# A nanobody against an Acetobacter FluMu domain protein

Our target is the Mu-like prophage FluMu N-terminal domain-containing protein from Acetobacter, possibly a single domain of it: MATPPKKPEIDPALEDAKKAFEGSVAVTSNGHDCVVRPGEIIVICRDPGFRRAGIEHKAMKVYKPGELKKHQLETLRTEPKLEIIEVG

Our starting binder is this nanobody: QLQLVESGGGLVQAGGSLRLSCTASGFTYLMGWFRQGPGKEREFVASILRRSGFLYYADSVKGRFTISRDNAKNTLYLQMNSLKSEDTAVYYCATPSRRIVRINDAENYDYWGKGTRVTVSS

In silico complex, binder last:
């Protein structure tokens, strides 16, 4: 009696992780490679080391929800040296 | 007056490849691709920032799709590999008129092409 071959296994933990990342955006450029979740904010600075809103900015940083205060975001959004991208 | 014209859509078998193009009639600081499948809302696919060159991908297409642009031709490309039936959709090129707040939110984009249909057969 031959044992039937096992069906390909789908890892349930992997499927749950994929669902948690729905709506996420992958960002790649100039050695940066990350995944940004909904509610997170990407701040890109073309002049690393530049200070604004109490922050010394890197070339790129992803902020979690609430990490930037409203007044910081308002200030950063007006700064020509910064690109502010949200993921919704 | 900004016009976006997509091309390159068609019928392709699952696992196949297709390259979409979008030509803009003027200056754009950010261009992106969205798609709308049957019975679904328009969803973000990929975008590229002109100044920084940063590339943004929906998680569902990362590793399979590649966005690029030719600034001399004001043309945006989407190379689609390893196509799946769930990639079947009308693909739209889009650009905002103002500073965008949410890159993956279609309501933040003001100029849209007419779309090009991609059908992936099993």

The site is mostly β-strand. It includes target residues V25 to S29, I42, I44 and L82 to V87, along with R77 in a helix and R46 in a loop. Numbering runs sequentially along each chain, with no antibody scheme, and every mutation is in the nanobody. All the structures and outcomes here are computed predictions, and none has been measured.

## The CDR2 and CDR3 loops

We begin with S52K/N104Q, adding a positive charge to CDR2 and lengthening an amide in CDR3. The starting design, our first reference, has no reliable placement on the target, so we cannot say what its residues touch. The variant ranks lower. It is no more firmly placed, leaving no contacts to explain why.

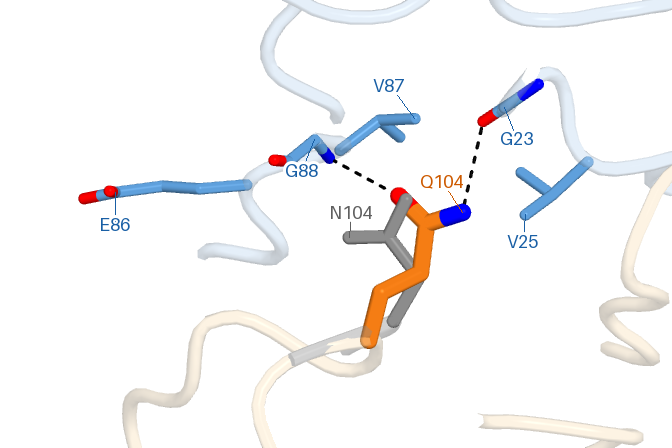
N104Q, with the old side chain gray, the new one orange, and target G23, V25 and E86 to G88 blue. Here and below, any dashes link polar atoms that lie close in one sampled model; the text follows the consensus of the predictions, so the two can differ.

Trial 2, L49F/R99T, puts an aromatic ring at the start of CDR2 and takes a charge from CDR3. It underperforms in silico, and its position remains uncertain.

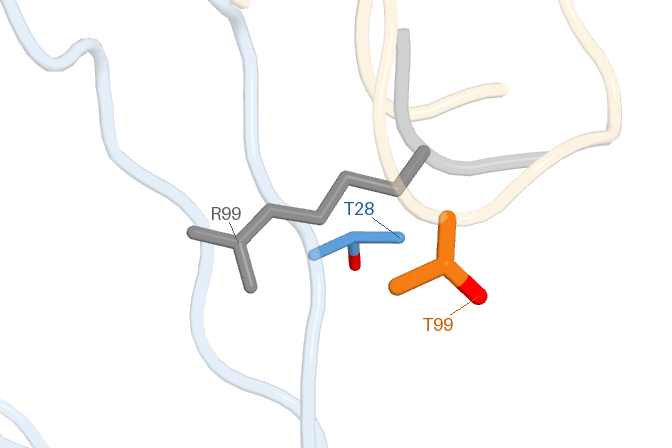
R99T near target T28, with the old binder laid onto the new pose.

Trial 3, F54L/R99L, replaces a CDR2 ring and that same arginine with leucines. The pair is expected to hurt, though without a trustworthy pose we cannot assign a cause.

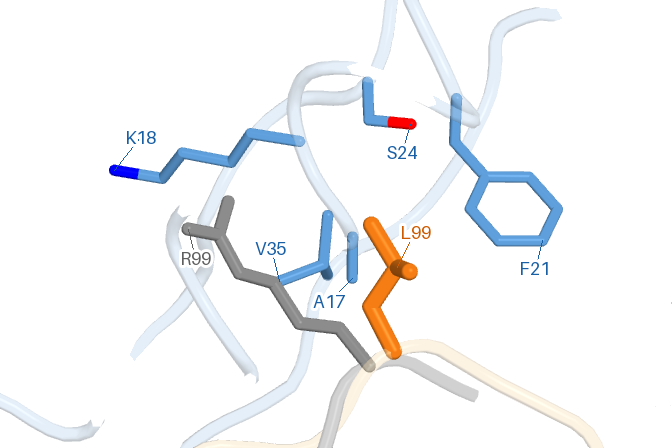
R99L near target K18, F21 and V35, with the old binder laid onto the new pose.

In trial 4, L49I/Y56T reshapes the leucine and shrinks a tyrosine at the far end of CDR2. The ranking hardly moves, and the nanobody still has no convincing place to sit.

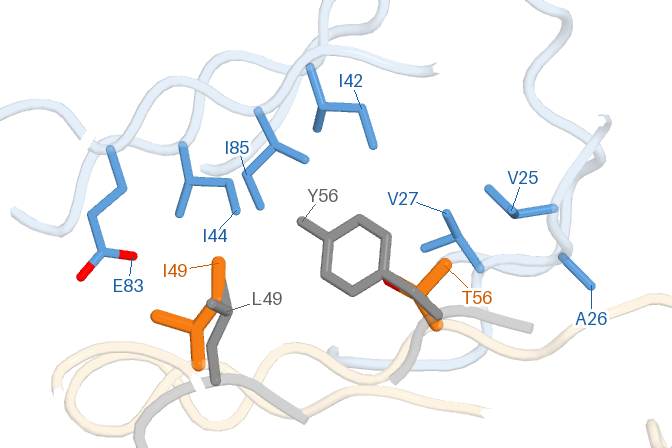
L49I/Y56T with target V25, V27, I42, I44 and I85.

Trial 5, L49R/V101I, makes position 49 positive and adds a carbon to a CDR3 valine. It ranks higher and becomes the reference. Now we have contacts to read. Binder R49 forms a salt bridge with target E83 and rests against I85, while binder I101 makes a backbone-to-backbone hydrogen bond with target E86. Both loops reach the same strand, which plausibly steadies the complex, but we cannot credit either mutation alone.

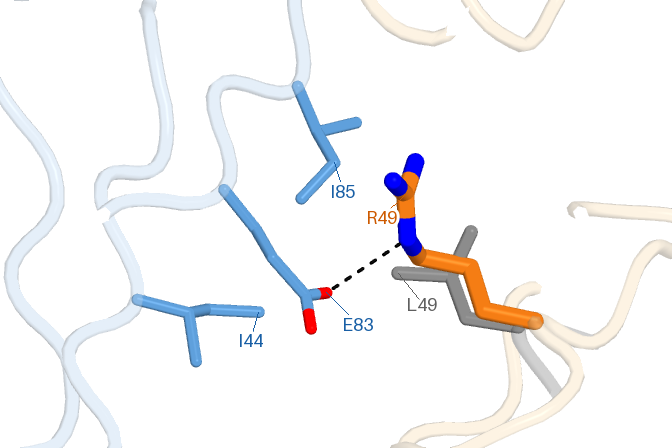
L49R beside target I44, E83 and I85.

## The hydrophobic face of the strands

Trial 6 is R49L/Y56F. It replaces the arginine paired with target E83 and removes the hydroxyl from Y56, which lies on target V25, V27 and I85. This design outperforms the reference by a wide margin in silico, and we carry it forward.

Binder L49 keeps the I85 contact, and F56 adds target I42 to the tyrosine's partners. Nearby, binder S52 gains contact with target R46 and a hydrogen bond to E83. A patch of valines and isoleucines probably suits these nonpolar side chains, although the trial does not separate their contributions.

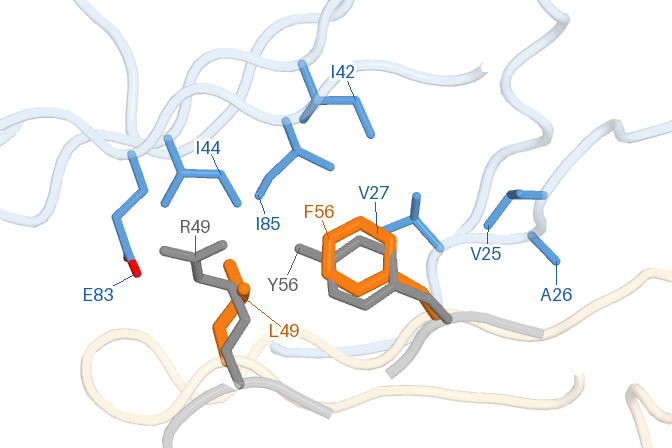
R49L/Y56F with target V25, V27, I42, E83 and I85.

## CDR3 and the target's C-terminal strand

Trial 7 is N104W. The asparagine hydrogen-bonds to the backbone of target G23 and G88 and touches V25. With tryptophan, the design ranks far lower and can no longer be placed reliably. A bulky ring likely cannot fit here or reproduce the small amide's bonds.

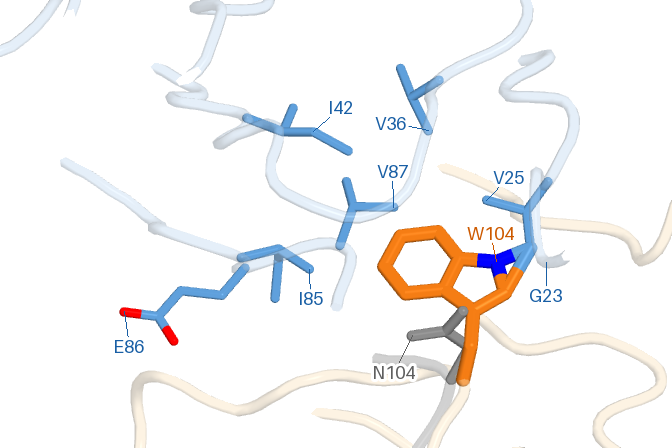
N104W among target G23, V25, I42, I85 and V87.

In trial 8, R102F replaces an arginine lying along target E86, V87 and G88. The mutation is expected to hurt. The nanobody shifts, and F102 meets target P5, G23 and V25 instead. Perhaps a long, positive side chain suits the acidic end of the strand better than a ring does.

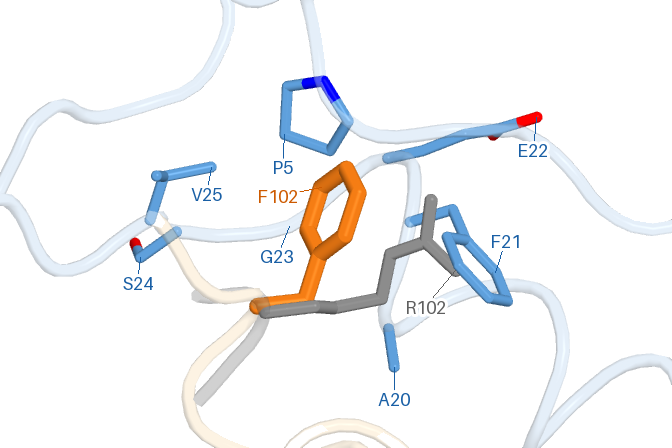
R102F near target P5, G23 and V25, with the old binder laid onto the new pose.

Trial 9, I100S, puts a small polar residue where isoleucine touches target R77 and I84. It ranks higher, giving us a new reference. S100 still touches I84 and now hydrogen-bonds to its backbone. Binder I101 also gains a backbone bond with target I84, and binder R102 a salt bridge with target E86, although binder S52 loses target R46. The smaller side chain may let CDR3 settle closer along the strand.

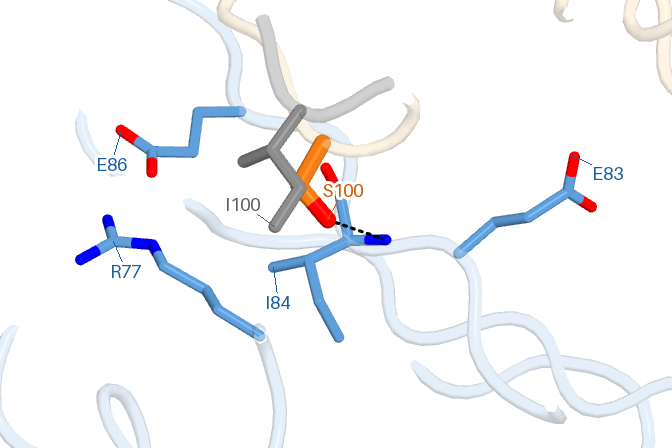
I100S with target R77, E83, I84 and E86.

Trial 10, I101A/R102S, shortens the next two residues. I101 pairs with the backbone of target I84 and E86, and R102 runs along E86 to G88 with its salt bridge. The variant underperforms badly in silico. Both new residues only graze the target, binder S100 loses target I84, and binder R99 loses its bond to the backbone of target E79. Alanine can make the same backbone bonds as isoleucine, so one or both original side chains probably help position the loop.

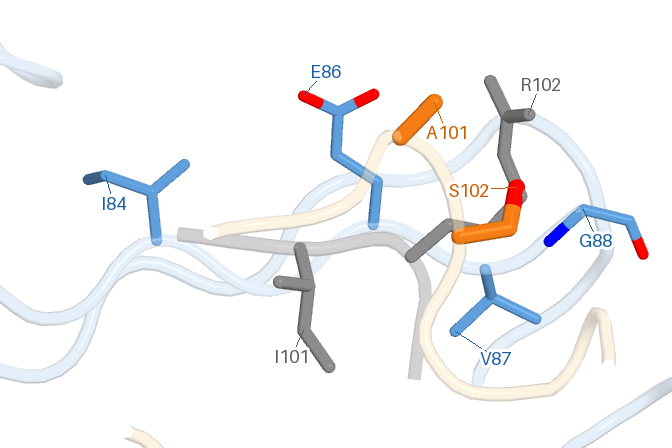
I101A/R102S beside target I84, E86, V87 and G88.

Trial 11 is L55F/I101D. L55 touches target T28 and pairs with its backbone, much as I101 pairs with target I84 and E86. The result ranks far lower. F55 keeps its contacts and adds target S29. D101 gains a salt bridge with target R77 and stays bonded to E86, but sits near that residue's negative charge. The bonds to target I84 and E79 disappear. Repulsion or a displaced loop is a reasonable suspect, though we cannot clear L55F.

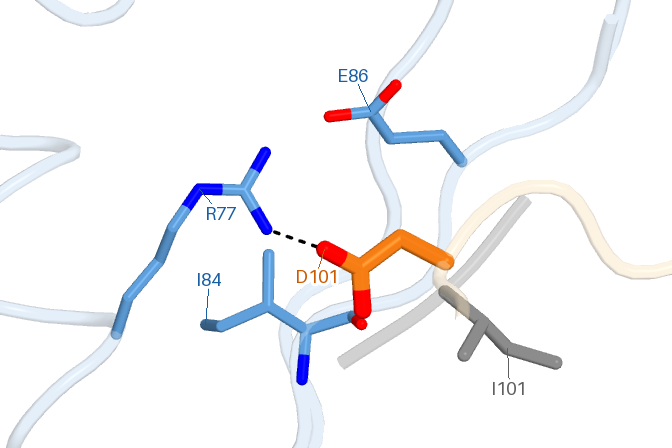
I101D with target R77, I84 and E86.

## Around target E83 and R46

Trial 12, R50V, changes a CDR2 arginine with no lasting target contact. The design ranks about level, so the reference stays. Valine finds no steady partner either, which may explain the tolerance. Elsewhere, binder Y57 picks up target T28, while binder S100 loses its bond to target I84, and binder N104 its contact with target V87.

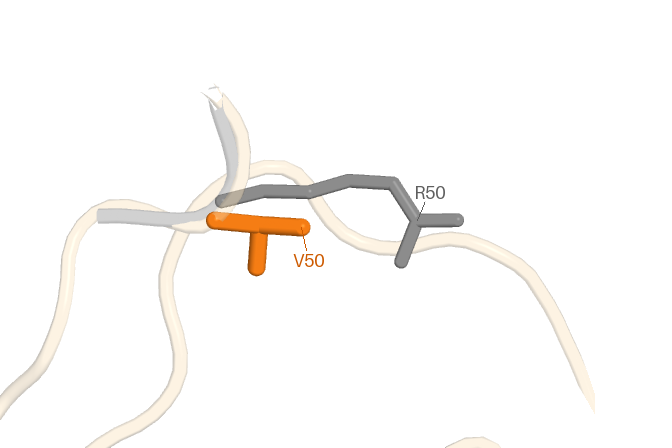
R50V, with no target residue close enough to draw.

Trial 13 makes L49R alone, replacing the leucine that sits on target I85. It ranks lower. R49 touches I85 and regains the salt bridge with target E83, but binder S52 loses its hydrogen bond to that glutamate. Arginine may simply displace a useful partner. Recall that its earlier success came together with V101I, against a reference with no reliable pose.

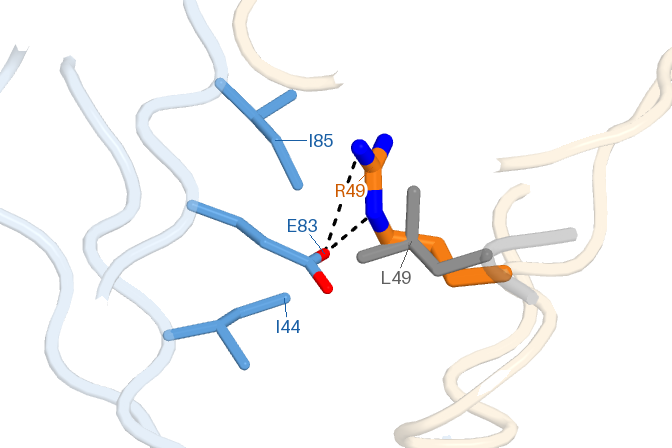
L49R with target I44, E83 and I85.

Trial 14 is R99F/N104Q. R99 hydrogen-bonds to the backbone of target R77, E79 and L82 and leans on E83. N104 bonds to target G23 and G88 and touches V25 and V87. The pair is expected to hurt considerably. Q104 keeps the hydrogen bonds, whereas F99 trades the arginine's for a backbone bond with target I84. Binder S100 gains target R77, but binder L49, S52 and K62 lose their links to target I85, E83 and D33, respectively. Losing the arginine looks the likelier cause, though neither mutation is tested alone.

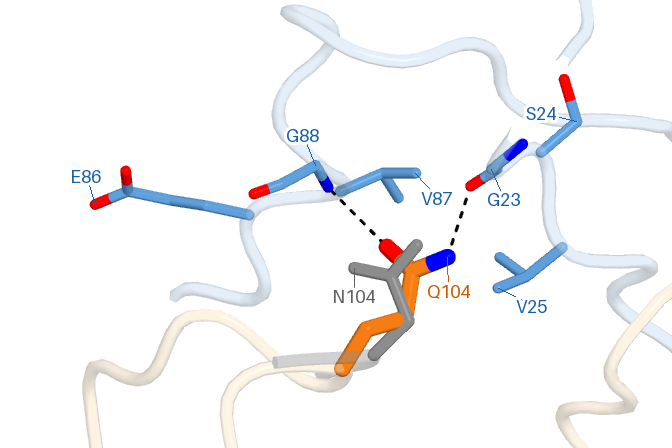
N104Q among target G23, V25, V87 and G88.

Trial 15, L49D/S100E, introduces acids where leucine touches target I85 and serine bonds to target I84. It ranks far below the reference, with no dependable pose. Repulsion from target E83 and E86 is plausible, but we have no contacts to confirm it.

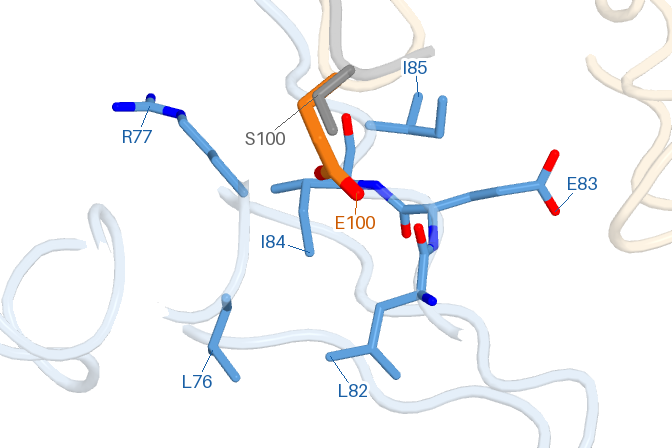
S100E near target R77, E83 and I84, with the variant laid onto the earlier design's pose.

Trial 16 is L30I/R51E. L30, in CDR1, has no steady partner, and R51 lies against target R46, positive beside positive. The ranking is essentially unchanged, and we keep the reference. I30 just brushes target I85. E51 forms a salt bridge with R46 but sits near target E83, and binder R99 loses its bonds to target E79 and L82. Gains and losses may cancel.

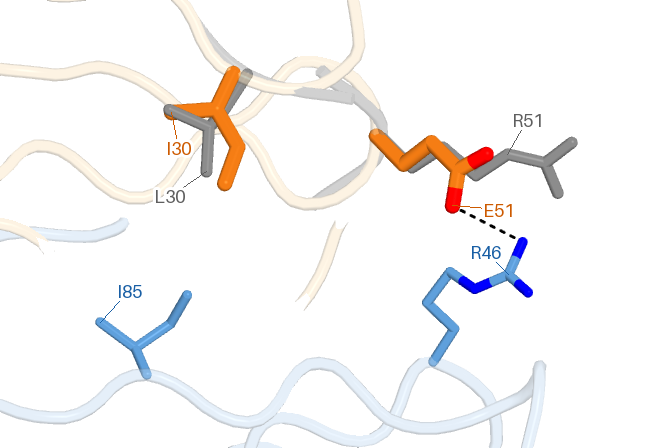
L30I/R51E with target R46 and I85.

## The interface as a whole

The best design comes from trial 9. It carries Y56F/I100S/V101I and ranks far above the start, with a confidently predicted interface.

Its sequence is: QLQLVESGGGLVQAGGSLRLSCTASGFTYLMGWFRQGPGKEREFVASILRRSGFLFYADSVKGRFTISRDNAKNTLYLQMNSLKSEDTAVYYCATPSRRSIRINDAENYDYWGKGTRVTVSS

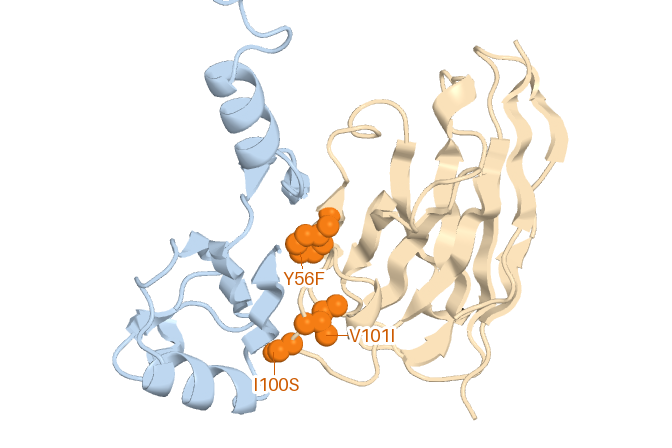
The final complex, with the target pale blue, the binder pale orange, and the Y56F/I100S/V101I side chains as orange spheres.

So what does this target want? The predictions favor nonpolar cover for target V25, V27, I42, I44 and I85, supplied by binder F44, L49, F54, F56 and I103. They also favor backbone pairing on either side: binder L55 and Y57 with target T28 and A26, and binder I101 and I103 along target I84 to E86.

In CDR3, the preferred pattern is arginine at 99 to reach the target's backbone, a small serine at 100, isoleucine at 101, arginine at 102 beside target E86, and a compact asparagine at 104. Binder positions 30, 50 and 51 appear more forgiving.

The predictions argue against aromatic rings at 102 or 104, and against the combinations that remove R99, trim 101 and 102, or put acids along the target's acidic strand. A new salt bridge is no guarantee of better predicted binding, especially when it costs hydrogen bonds already in place.